# A nanobody against a nucleotidyltransferase domain protein

The starting design was a nanobody with no settled way of sitting on its target, a nucleotidyltransferase domain-containing protein from the TACK group of archaea. Nothing here was measured: every structure and every effect on binding was computed.

Target sequence: MDKHIIMDALERRKIHDNLGSYLEKIKMLILKVDPKAEIYLFGSVAEKKHTYSSDVDILVVTKENKLKILNELVKEEFTNFFEIHIKKPEEIGWYKKMAKLIRIF

Starting nanobody: EVQLVESGGGVVQPGGSLRLSCAASGSISDILIMAWYRQAPGKQRELVALITRDGTINSADSVKGRFTISRVNAKDTVYLQMNSLRPEDTALYYCYMLADEGGILRKYWGQGTLVTVSS

Modelled complex:
Amino acid sequence: MDKHIIMDALERRKIHDNLGSYLEKIKMLILKVDPKAEIYLFGSVAEKKHTYSSDVDILVVTKENKLKILNELVKEEFTNFFEIHIKKPEEIGWYKKMAKLIRIF
Amino acid sequence: EVQLVESGGGVVQPGGSLRLSCAASGSISDILIMAWYRQAPGKQRELVALITRDGTINSADSVKGRFTISRVNAKDTVYLQMNSLRPEDTALYYCYMLADEGGILRKYWGQGTLVTVSS
């Protein structure tokens, strides 16, 4: 098994064990760019069907340029273990229809 | 699948220089961010420097003034010029690219290239 894969698994477990703390950090990074952003949890974590190998799926709803959001997120290495979807308000119809969304901020 | 391939690592004396290079093994569309991370033994992997598609650069405070990130927009290639190297810079250096592939964000990581700064 690749060393990169093993280290990713350990970090992913740490994130799942401390999820609330990491979600608060993600909120702070995003709201720095757009204080009106909406942030939702979805996917296997929101449905309580996840494993430690599961990505944590986040939907960010914002009118801001996604590159500005991503620039802030990439500064913190841990955010790379989240699946972050950045969509404008008019683009979230599929998420509302297809996923259980839990607003986290 | 497309792989990132790093090169340029090695052993160097304190005060020396190295240039790291990273290229994709195939085509990656719409790369938004290219970056270098590093991980020293017993430490968390940390961002060294990033460069965005629009040219914004961010570097860790510990490397500002010594390391310069650059990219070649016509190629999926990113560089890290490392000057005035210190023993604390010893780490495995990873190339990273974040791409928007048809509305889906995809992360690419290299396998790492070792940089050792020692006398």

Residues are numbered sequentially along each chain, not by an antibody scheme. All mutations were in the nanobody, and each mutant was built on and compared with the baseline, the best design up to that point.

## The CDR loops

When introduced into this nanobody, Y96N+D100S was predicted to impair binding. Both positions lay in CDR3, which gave up an aromatic ring and a negative charge for small polar groups. Neither design had a reliable pose, so no contact could explain the difference.

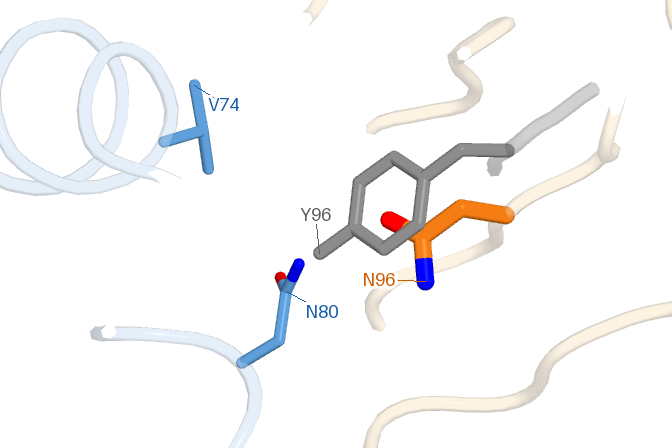
Y96N near target Val74 and Asn80, with the old side chain in gray, the new one in orange and the target's residues in blue. Only one of the repeated predictions is pictured each time, with dashes for its possible hydrogen bonds; some don't hold up in repeat predictions, and the text doesn't count them.

The predicted change in binding for K107N was a decrease. It replaced a long, positively charged CDR3 side chain with a short neutral amide. The nanobody's placement remained uncertain, and so did the reason.

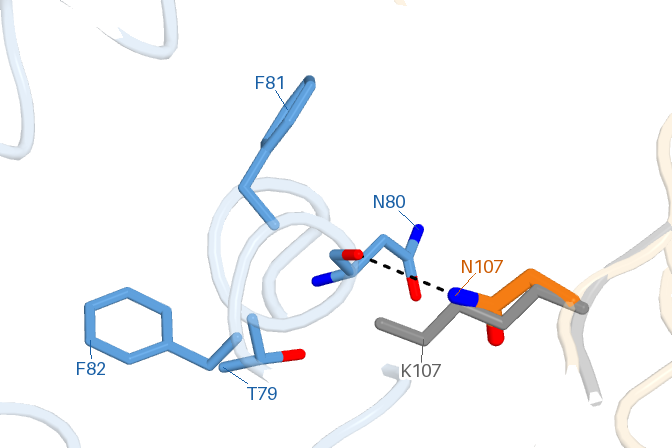
K107N with target Thr79, Asn80, Phe81 and Phe82.

For the L32T+N58Y mutant, the modelled binding was worse. CDR1 traded a leucine for a smaller, more polar threonine, while CDR2 gained an aromatic ring. With no dependable interface to inspect, I could blame neither one.

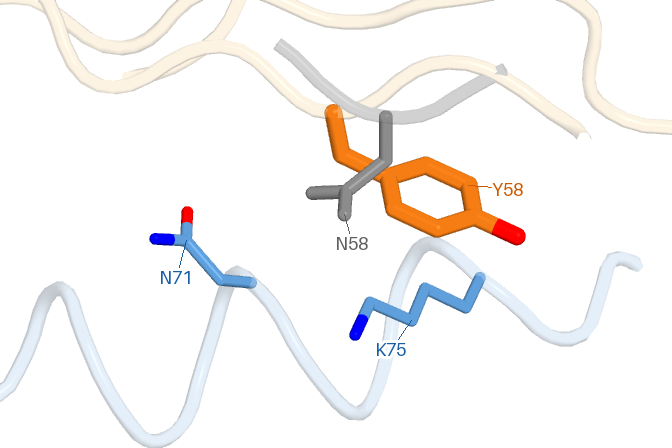
N58Y with target Asn71 and Lys75.

Introducing L32F+Y96L was expected to weaken binding. This pair added a ring to CDR1 and removed one from CDR3. Both new side chains were hydrophobic, but they found no defined site on the target.

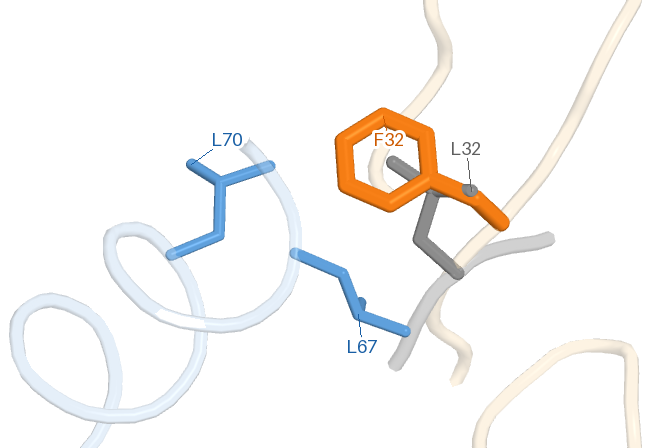
L32F with target Leu67 and Leu70.

With L32F+D54S+K107Y, predicted binding went down. The mutant added aromatic bulk to CDR1 and CDR3 and removed charges from CDR2 and CDR3. Again there were no trustworthy contacts, and the starting design remained the baseline.

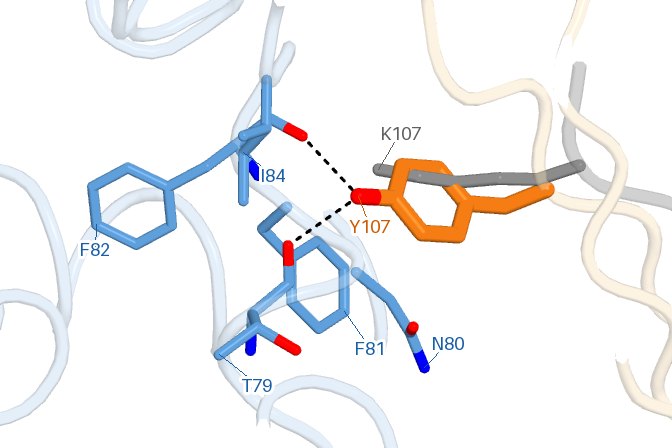
K107Y with target Thr79, Asn80, Phe81, Phe82 and Ile84.

## CDR2 and its neighbours

For the L50S mutant, the interface was computed to bind far better. Where leucine in CDR2 had left the pose unresolved, the nanobody now settled against a target helix, with its Ser50 hydrogen-bonded to the target's Asn71. My inference is that a small hydroxyl suited this polar spot, where a bulky hydrocarbon offered no hydrogen bond and may have obstructed the approach. L50S was carried forward.

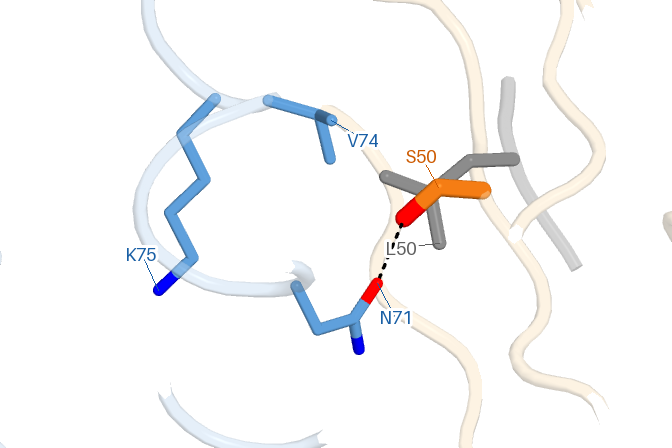
L50S with target Asn71, Val74 and Lys75.

Putting S50L+L105F into this baseline severely impaired predicted binding. The pose dissolved, taking with it the Ser50 bond to target Asn71 and the contact between CDR3's Leu105 and target Leu70. The return of leucine at position 50 was the natural suspect, so the result said little about phenylalanine at 105.

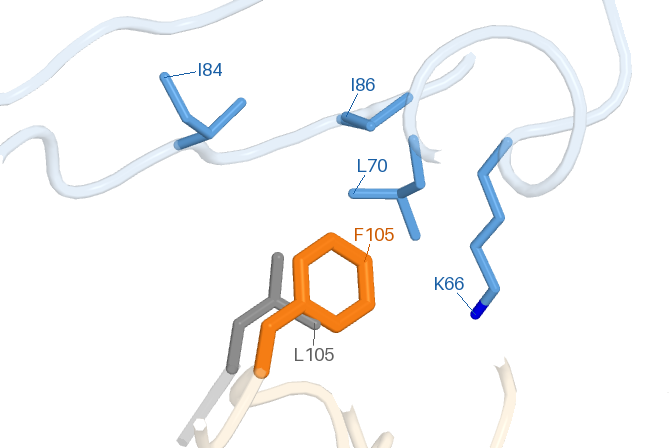
L105F with target Lys66, Leu70, Ile84 and Ile86.

The computed effect of S50D+T52I+G103R was a large decrease in binding. In the baseline, Ser50 and Thr52 both met target Asn71, while Gly103 in CDR3 only grazed target Lys87. The mutant had no credible pose. Burying an aspartate, losing the threonine hydroxyl or bringing arginine near a lysine could each have been costly, but they could not be separated.

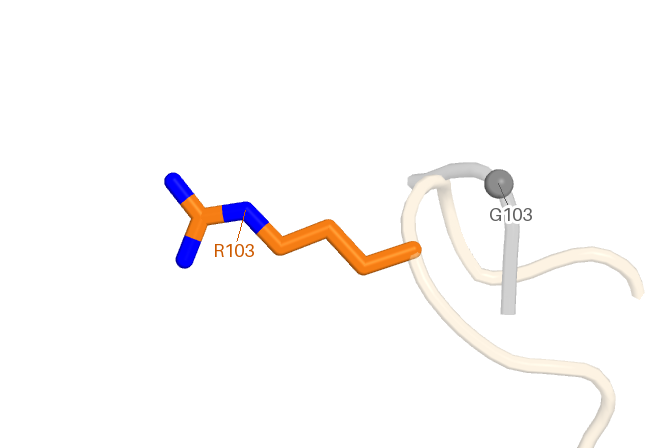
G103R, with the mutant laid onto the earlier design's pose and no target residue close enough to draw.

The T56I+L105Y mutant was predicted to bind better. In CDR2, Thr56 had hardly reached target Asn71; Ile56 rested against target Lys68 and hydrogen-bonded to Asn71 through its backbone. In CDR3, Tyr105 kept the contact with target Leu70 and extended it to Ile84. The nanobody's Asp54 also gained a hydrogen bond to target Asn65, although its Tyr37 and Trp109 let go of target Asn80.

Both larger side chains plausibly covered more nonpolar surface, including the hydrocarbon stem of the lysine. Neither could take the credit alone, and both joined the baseline.

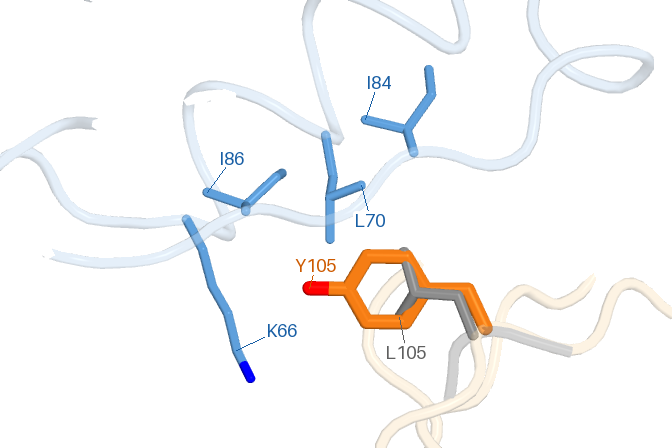
L105Y with target Lys66, Leu70, Ile84 and Ile86.

## The surface around target Leu70 and Asn71

When added to that design, L98F was expected to impair binding. Phenylalanine at this CDR3 position lay against target Leu70, as leucine had. But the nanobody's Tyr105 lost its own contact with Leu70, and a new contact between framework Leu47 and target Val74 apparently did not compensate. The ring may have crowded its neighbour off a shared patch.

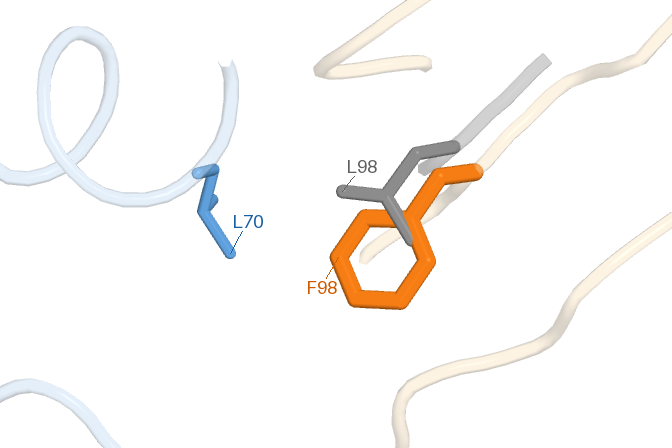
L98F with target Leu70.

For S50L+R53E+K107N, the predicted change in binding was a decrease. Leu50 merely brushed target Asn71, Val74 and Lys75, without serine's hydrogen bond. Position 53 in CDR2 stayed at the fringe of target Leu67 despite its reversed charge. Lys107 had bonded to the backbone of target Asn80 and Phe82, whereas Asn107 bonded to Thr79, through both its backbone and side chain.

The nanobody's Tyr96 and Leu98 also picked up target Thr79, and its Trp109 bonded to Asn80. Meanwhile its Leu32, Ile33 and Arg45 lost their packing against target Leu70, Asn71 and Glu77, respectively. The interface had rearranged, but the pose held.

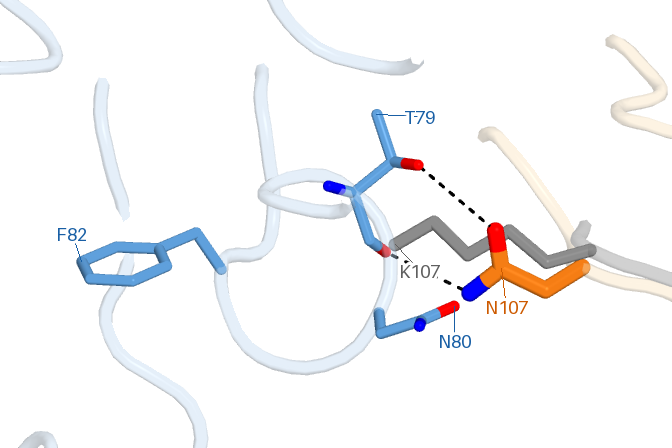
K107N with target Thr79, Asn80 and Phe82.

With S50L alone, the modelled binding was far worse. The hydrogen bond to target Asn71 disappeared, and the nanobody no longer had a defined position. This isolated the value of Ser50. It also suggested that R53E and K107N, one or both, had cushioned the same substitution in the previous mutant.

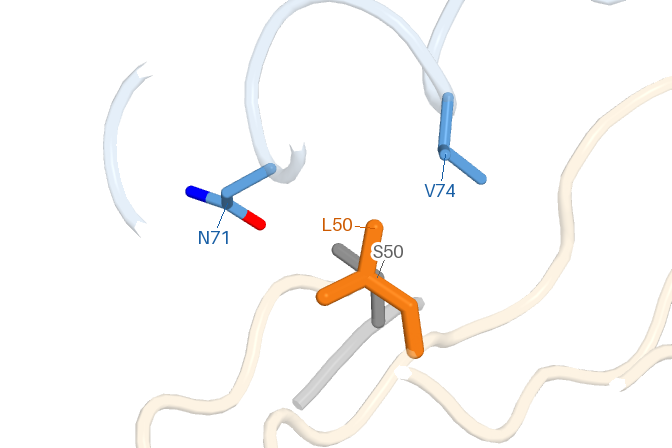
S50L with target Asn71 and Val74.

Introducing I57L+Y96R+Y105R weakened predicted binding. Position 57 in CDR2 remained a marginal neighbour of target Asn71. Arg96 kept tyrosine's hydrogen bond and packing with target Asn80 but lost Val74. Arg105 still met target Leu70, yet gave up Ile84 and brought its positive charge close to Lys66. Lost hydrophobic contact and charge repulsion were both plausible causes, though no mutation was isolated.

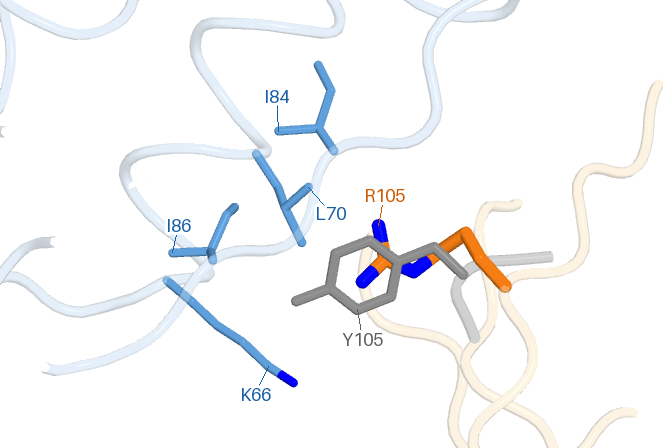
Y105R with target Lys66, Leu70, Ile84 and Ile86.

## The edges of the interface

The computed change for D54W was a steep drop in binding. Asp54 in CDR2 had accepted a hydrogen bond from target Asn65 and leaned on Leu67, just where the helix began. With tryptophan, no convincing pose remained. The large ring could not replace the carboxylate as an acceptor, and it probably did not fit.

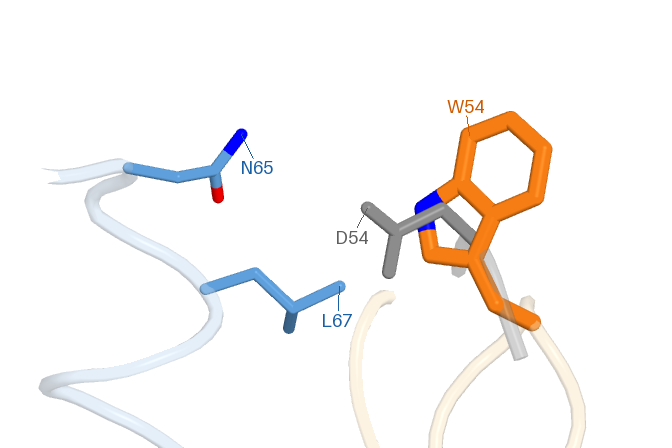
D54W with target Asn65 and Leu67.

For the R53E+I104R+K107N mutant, the interface was predicted to bind better. Glu53, like arginine before it, scarcely met target Leu67. In CDR3, Ile104 had only skimmed target Glu83, whereas Arg104 formed a salt bridge with it. Asn107 exchanged lysine's bonds to the backbone of target Asn80 and Phe82 for one to the backbone of Thr79.

The nanobody's Tyr96 moved from target Asn80 to Thr79, its Leu98 also reached Thr79, and its framework Arg45 paired with target Asp8. Its Leu32 lost target Leu70. Matching an acidic residue with arginine was an appealing explanation, but I104R was never tried alone. All three mutations entered the baseline, including K107N, which had been unfavorable by itself in the starting design.

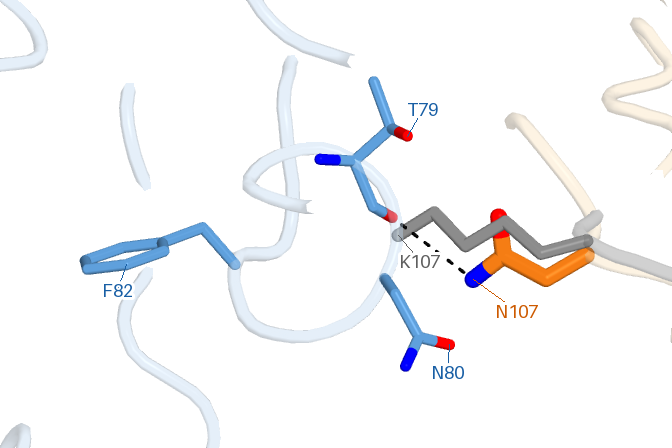
K107N with target Thr79, Asn80 and Phe82.

When introduced into this baseline, I56Y+L98A was expected to impair binding greatly. Tyr56 lay against target Asn71 but lost isoleucine's backbone hydrogen bond and its contact with Lys68. Ala98 made no lasting contact, where leucine had touched target Leu70 and Thr79. The nanobody's Tyr96 and Asn107 slipped from target Thr79 to Asn80, and its Arg45 parted from Asp8. A gap at 98 and a poor fit at 56 may both have contributed.

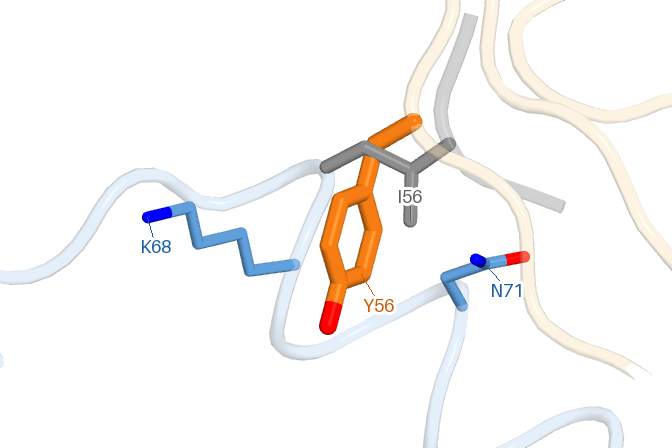
I56Y with target Lys68 and Asn71.

For L32W+L98Y+Y105W, predicted binding fell sharply. In the baseline, Leu32 had packed against target Lys66 and Leu67, Leu98 against Leu70 and Thr79, and Tyr105 against Leu70, Ile84 and Ile86. With all three enlarged, the pose was lost. Overcrowding seemed likely, but there were no reliable contacts to confirm it.

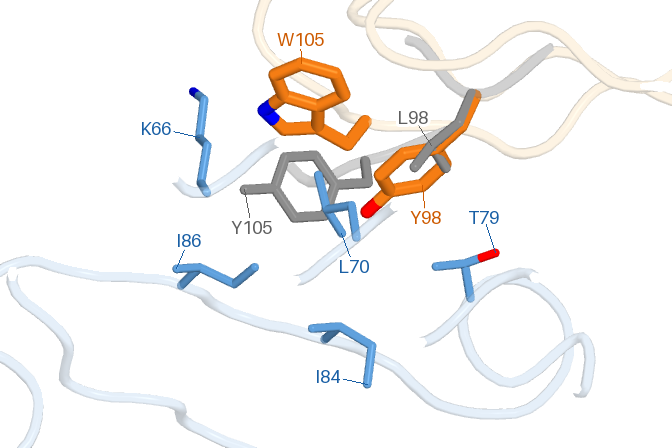
Y105W and L98Y, with the mutant laid onto the earlier design's pose, and target Lys66, Leu70, Thr79, Ile84 and Ile86.

## What this target wants from a binder

The best design carried L50S+R53E+T56I+I104R+L105Y+K107N. It had a confidently modelled interface and was predicted to bind far better than the starting nanobody.

Final nanobody: EVQLVESGGGVVQPGGSLRLSCAASGSISDILIMAWYRQAPGKQRELVASITEDGIINSADSVKGRFTISRVNAKDTVYLQMNSLRPEDTALYYCYMLADEGGRYRNYWGQGTLVTVSS

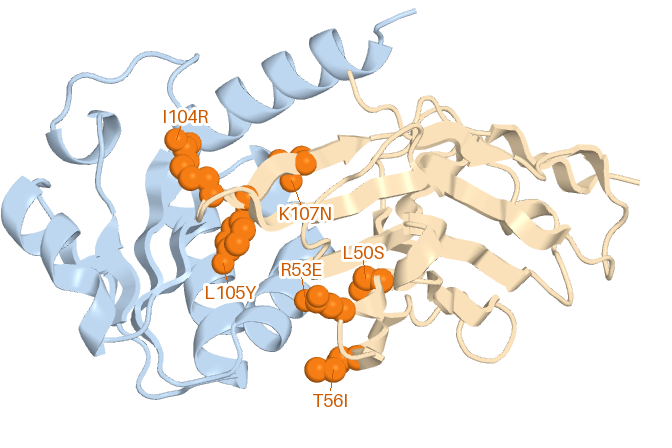
The whole final complex, with the target in pale blue, the nanobody in pale orange and the side chains that differ from the start as orange spheres.

The predictions favored a binder that covered the target helix from Lys66 to Lys75 and reached the neighbouring strand. The clearest preferences were in CDR2: a small, neutral hydroxyl at 50 for target Asn71, and a compact hydrogen-bond acceptor at 54 for target Asn65. The nanobody's Thr52, Ile56 and Asn58 completed the grip around Asn71.

Around target Leu70, the models favored hydrophobic side chains of the right size: Ile33, Leu98 and Tyr105, whose ring extended to target Ile84 and Ile86. Leucine at 98 fared better than phenylalanine, and better than alanine or tyrosine in combined mutants.

At the rim, the favored design matched charges, pairing its Arg104 with target Glu83, its Asp100 with Lys66, and its Arg45 with Asp8 and Glu77. Its Tyr96 and Asn107 hydrogen-bonded to target Thr79, while framework Tyr37, Leu47 and Trp109 lined the stretch from Val74 to Asn80. None of these rim contacts was isolated as the source of a gain.

The predictions argued most firmly against leucine at 50 and tryptophan at 54. More tentatively, they argued against a positive charge at 105 beside target Lys66, and against either emptying or overfilling the space around target Leu70.